Mutations in a minibinder against a VbhA domain antitoxin

The starting design is an 89-residue helical minibinder modelled against a bacterial antitoxin VbhA domain-containing protein. It lays helices 2 and 3 across the target, with helix 5 at one edge. All structures and effects are computed rather than measured, and come from comparing predicted interfaces.

Target sequence: MSKDTKTPAPITDDERRKRQKAVDFARASVGLEGFKLSPECDALAVRYVNGEIEISEVIEGINEQAQRLPR

Starting design: PSAEEKFKEKVGEKTAEFVKNMARILKESGSKKKLLLLLAYAVALIIEAFDVTPEEVREYLEEVFREIGLDLELVDRILEDAIEFAKER

On binder helix 3, L38, Y41 and L45 cover a nonpolar surface that includes target A26, F35, I55 and I62. Helix 2 follows the target from S56 to R71, and helix 5 lies beside target F25 and S29. Residues below belong to the binder unless assigned to the target. Each design is made from, and compared with, the best design so far, and only improvements are carried forward.

L37I+Y41F leaves predicted binding essentially unchanged. F41 keeps the tyrosine's contacts with target A26, R27, V30, L37 and I62, suggesting that the hydroxyl is dispensable. I37 stays against target F35 and exchanges target E33 for V30.

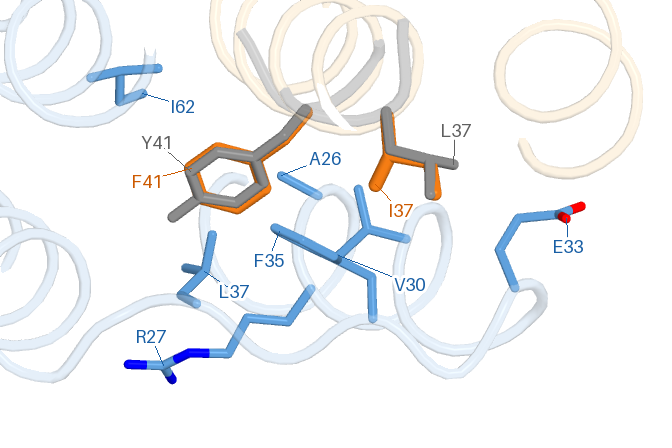
L37I+Y41F near target A26, V30, F35 and I62, with old side chains gray, new ones orange and target residues blue. Here and below, any dashes link polar atoms that lie close in one sampled model; the text counts only contacts that most of the models share.

With Y41M+A42L, predicted binding is greatly reduced. No reliable complex is obtained, so the explanation rests on the earlier structure. Methionine removes the central aromatic ring, and leucine may crowd target I59 and I62, which A42 only grazes.

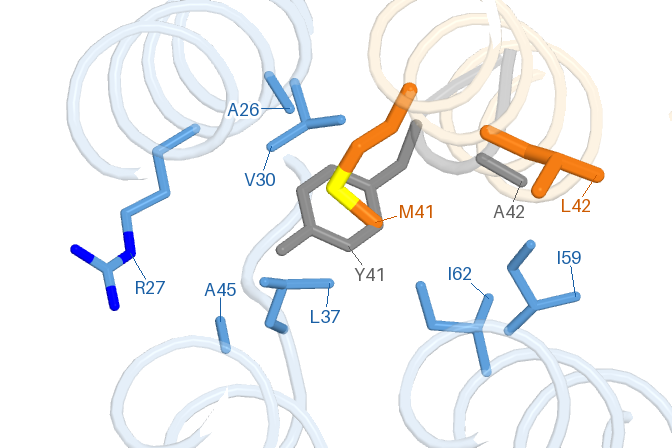
Y41M+A42L beside target A26, V30, I59 and I62.

T15R+L37H is predicted to bind much worse and has no dependable placement. A long, charged arginine may fit poorly where T15 brushes target I55, S56 and I59. Histidine also brings polarity to the site where leucine lies against target E33 and F35.

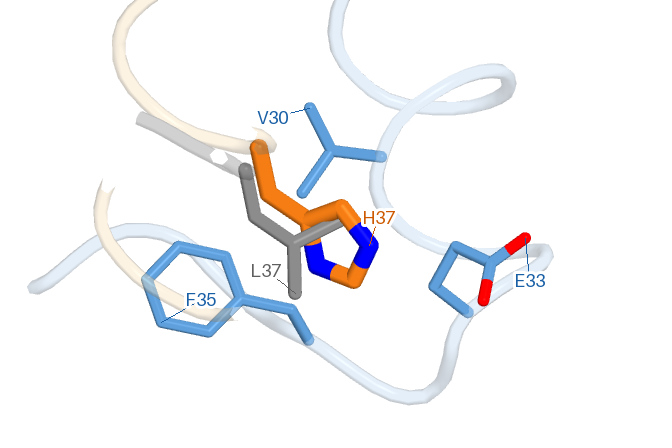
L37H with target V30, E33 and F35.

K14H+E28P, both in helix 2, makes little difference to predicted binding. Position 14 shifts its glancing contact from target S56 to E60. Proline gives up the salt bridge and backbone hydrogen bond to target R71, which suggests that these peripheral links contribute little.

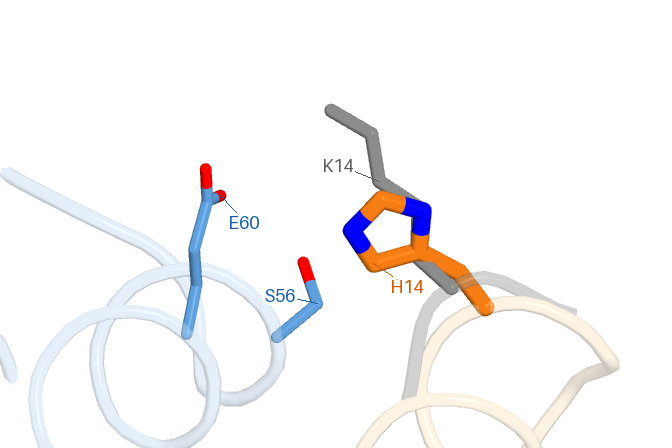
K14H near target S56 and E60.

E28W+Y41L sharply reduces predicted binding, leaving the complex uncertain. Since losing E28 is tolerated in the previous design, the likelier cause is that leucine cannot fill the space of the Y41 ring, although the bulky tryptophan may contribute.

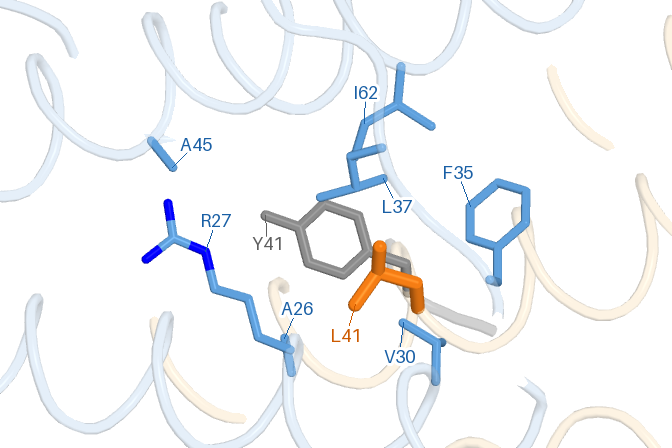
Y41L laid onto the earlier pose, among target A26, V30, L37 and I62.

For L45V+A49G, predicted binding is much worse, and no clear binding mode emerges. Both mutations trim side chains that meet target I55, and L45 also reaches target V23 and A26. Valine and glycine may additionally weaken helix 3, since both favor helices less than the residues they replace.

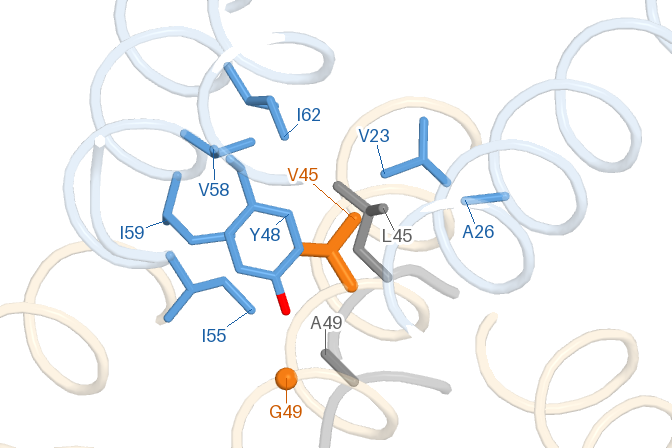
L45V+A49G beside target V23, A26 and I55.

L45E+D81N also greatly reduces predicted binding, with no trustworthy arrangement of the chains. Asparagine removes a negative charge near target E33, but glutamate puts one on the nonpolar patch under L45, probably at a much higher cost.

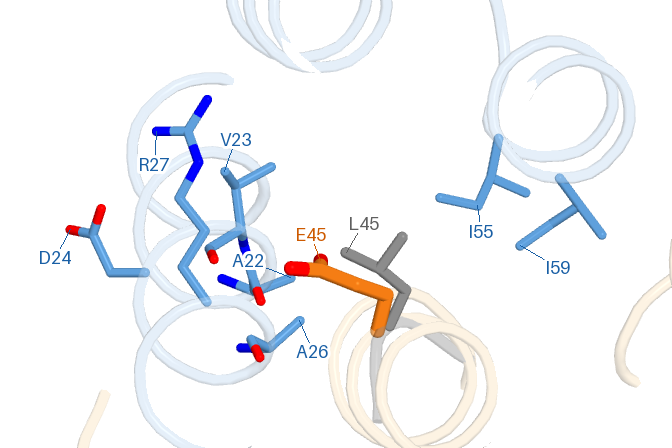
L45E superimposed on the earlier pose, near target V23, A26 and I55.

R77Y+D81P improves predicted binding and becomes the best design so far. In helix 5, P81 rests against target S29 and removes the like-charge pairing with target E33, while A82 gains contact with target F25. Relief of repulsion is a plausible reason. Position 77 has no stable target contact before or after, but an indirect effect is possible.

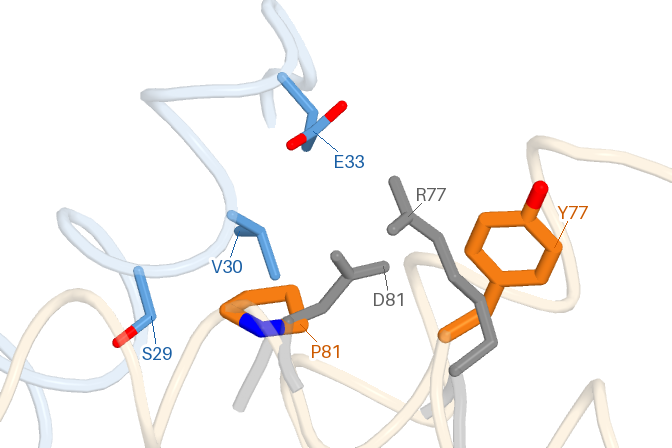
R77Y+D81P with target S29, V30 and E33.

Predicted binding falls steeply with F18V+K34L+L35I+L45S, and the binder cannot be placed reliably. Serine strips most of the nonpolar side chain from position 45, a likely penalty. The other mutations alter residues touching target I59, F35 and A66, so the cause is not isolated.

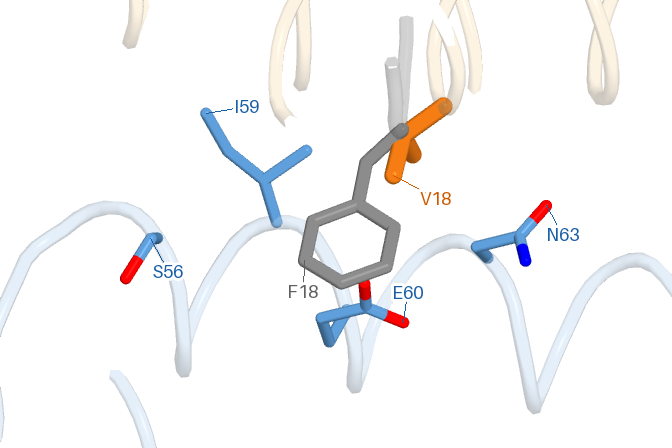
F18V beside target S56, I59, E60 and N63.

I25R+Y41F is predicted to bind about as well as the best design so far. Phenylalanine again preserves the ring's contacts. R25 forms a hydrogen bond to target N63 while F18 and N21 lose theirs, possibly an even exchange.

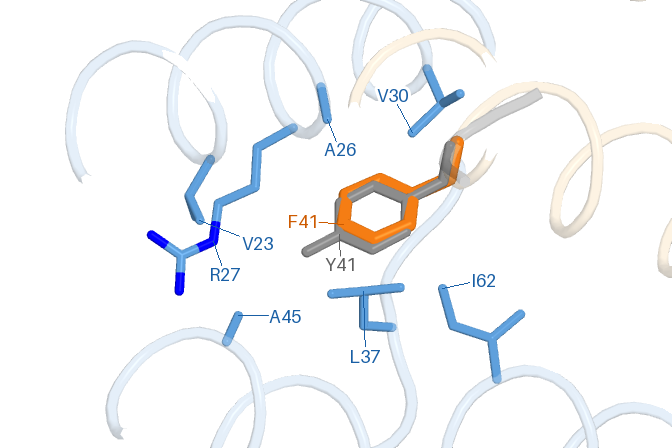
Y41F among target A26, R27, V30 and I62.

A44S+L45K strongly reduces predicted binding and yields no credible complex. The original residues cover target A22, V23, F25, A26 and I55. Burying a hydroxyl and a charged amine there would probably cost hydration without supplying polar partners.

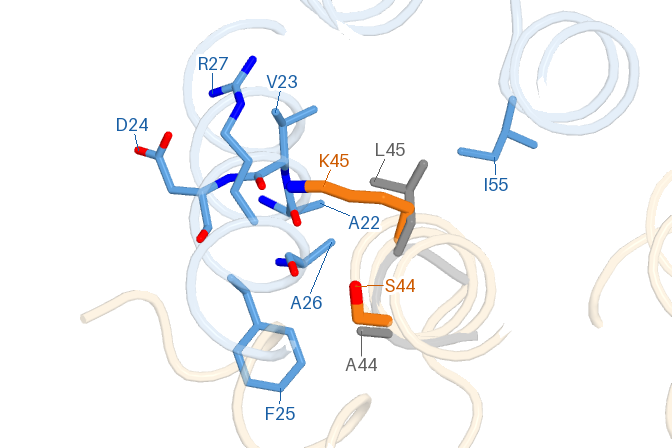
A44S+L45K laid onto the earlier pose, by target V23, F25, A26 and I55.

E48D+A86L greatly improves predicted binding and is carried forward. Whereas E48 lies against target A22 and F25, the shorter aspartate keeps the A22 contact and engages target K18 through a salt bridge and a backbone hydrogen bond. L86 loses the alanine's contact with target F25. The new charge pair is the likelier explanation, though neither mutation is tested alone.

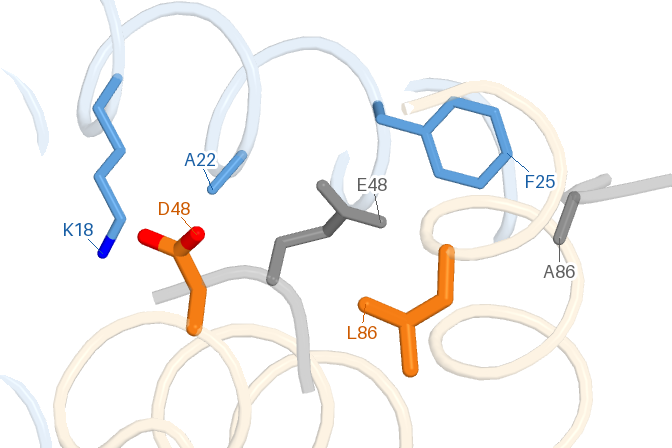
E48D+A86L with target K18, A22 and F25.

The F18W+D48Y design is predicted to bind worse. Y48 lies against target K21, A22 and F25 but forfeits the salt bridge to target K18, consistent with that pairing being useful. W18 stays on target I59, while T15 and I46 lose contact with it.

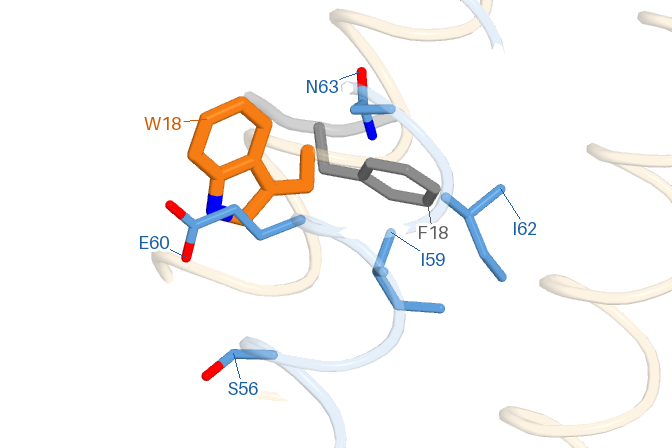
F18W near target I59, E60, I62 and N63.

With S31E+A44I, predicted binding is improved, and both mutations are kept. I44 sits against target F25 and A26, where alanine only skims A26, so it may fill spare nonpolar space. In the loop, E31 trades a hydrogen bond to the target P70 backbone for packing against target L69 and P70.

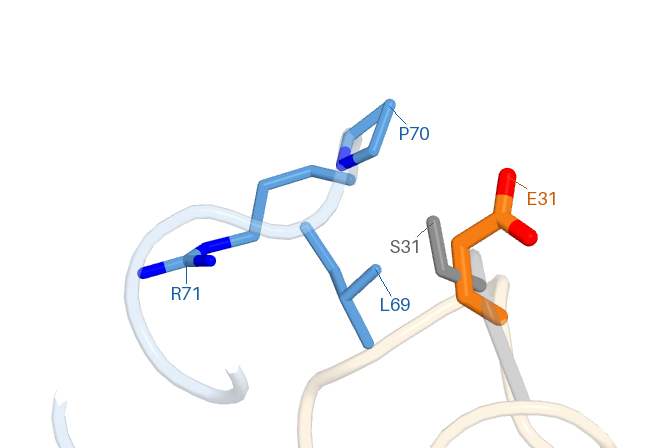
S31E beside target L69, P70 and R71.

K34V+L37V+F85V+E88L reduces predicted binding by a wide margin. V34 and V37 retain their partners, but V85 loses target A22, positions 84 and 88 lose target F25, and Y41 loses target R27. Thinner packing may be responsible, along with the cost of placing several valines in helices.

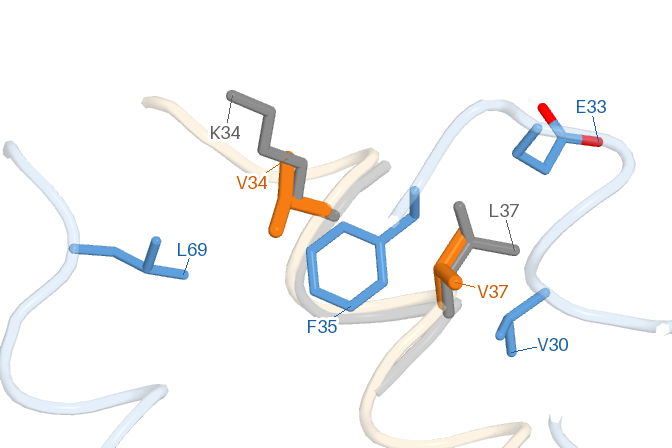
K34V+L37V with target V30, E33, F35 and L69.

After F18V+A42S, predicted binding is about the same. V18 still reaches target I59 and N63, and the small serine only lightly touches target I59 and I62. Position 18 therefore does not appear to need a ring.

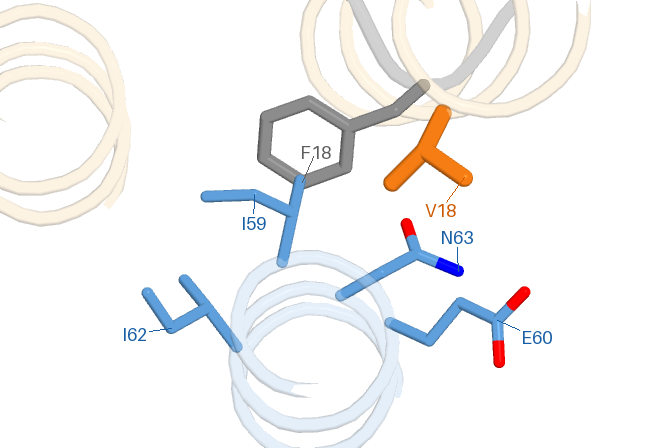
F18V near target I59, E60, I62 and N63.

L45Y+D48W is predicted to bind far worse. Both large rings find contacts, including target Y48, but position 45 leaves target A22 and the salt bridge to target K18 disappears. Added bulk seems a poor substitute for the fit of leucine and the charge of aspartate.

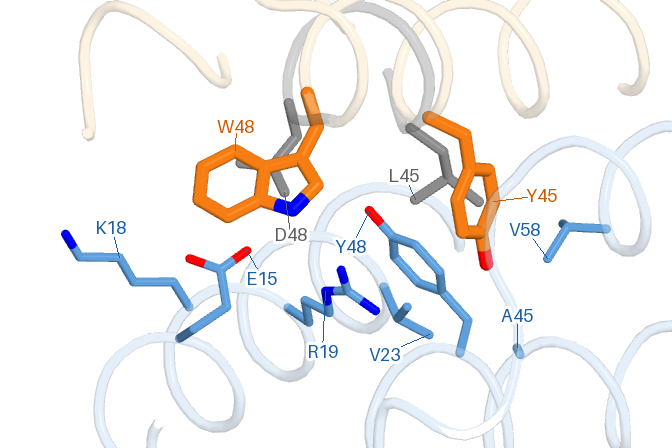
L45Y+D48W among target K18, V23, Y48 and V58.

L35A+A40R+Y77E+E88S improves predicted binding and is retained. Where A40 has no lasting contact, arginine forms hydrogen bonds to target S29, including its backbone. A35 gives up most of its packing on target A66 and L69, while nearby binder G30 gains a backbone hydrogen bond with target P70. S88 largely withdraws from target F25, and E77 stays off the interface. The new hydrogen bonds may outweigh the lost packing, but individual contributions are unresolved.

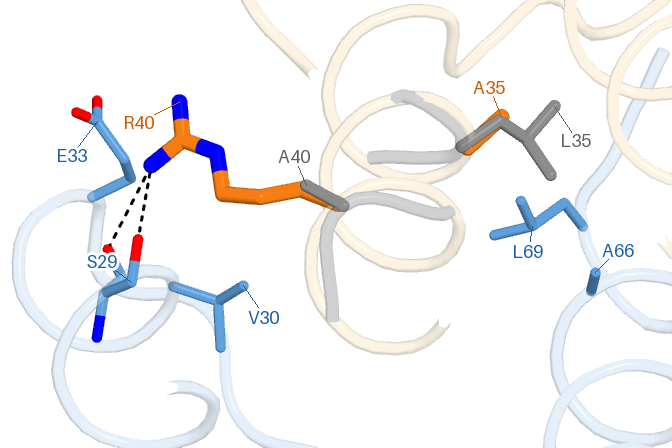
L35A+A40R with target S29, E33, A66 and L69.

I25M+S88I has no appreciable effect on predicted binding. Methionine covers target A66 and Q67 as isoleucine does. I88 restores packing on target F25, and the contacts do not explain why this brings no gain.

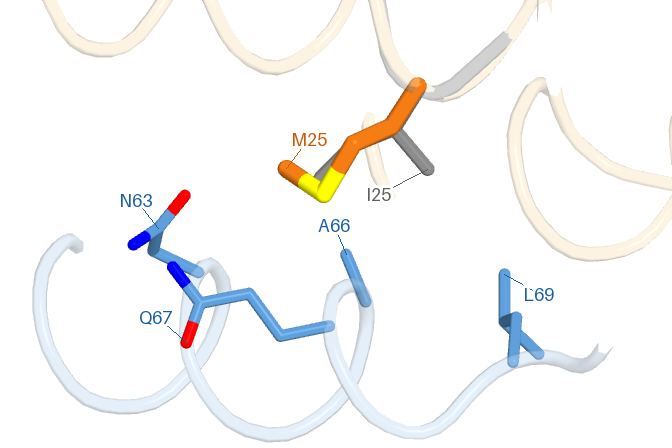
I25M beside target N63, A66, Q67 and L69.

The best design overall carries S31E+L35A+A40R+A44I+E48D+R77E+D81P+A86L+E88S relative to the start. It is predicted to bind far better than the starting design, and its interface is modelled with confidence.

Final design: PSAEEKFKEKVGEKTAEFVKNMARILKESGEKKKALLLLRYAVILIIDAFDVTPEEVREYLEEVFREIGLDLELVDEILEPAIEFLKSR

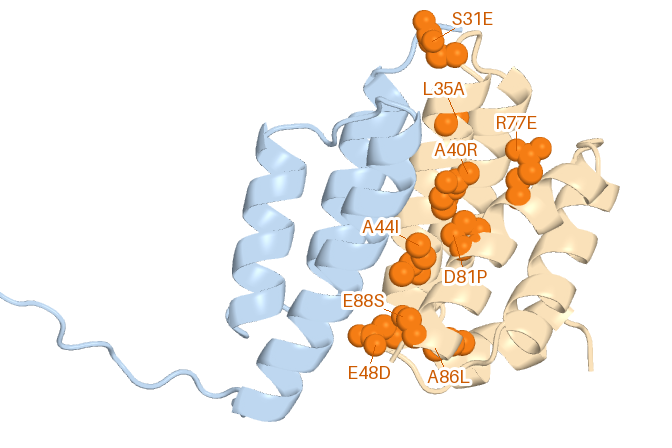
The final complex, with the target pale blue, the binder pale orange and side chains that differ from the start as orange spheres.

Against this target, the predictions favor a nonpolar face on helix 3. Its center is a tyrosine or phenylalanine ring at 41, between target A26 and I62, and leucine at 45, on target A22, V23 and A26. L37 and L38 cover target F35, while I44 and F85 cover target F25. Helix 2 adds packing along target I59 to Q67 and appears more tolerant, accepting valine at 18 and methionine or arginine at 25.

Around this core, the favored designs match the target's polar groups, with aspartate at 48 for target K18, arginine at 40 for target S29, and an uncharged proline at 81 in place of an acid near target E33. Each preference is inferred from mutations made in combination. The predictions disfavor designs that remove the ring at 41, put a smaller, polar, charged or aromatic residue at 45, or replace the acid at 48 with a bulky ring.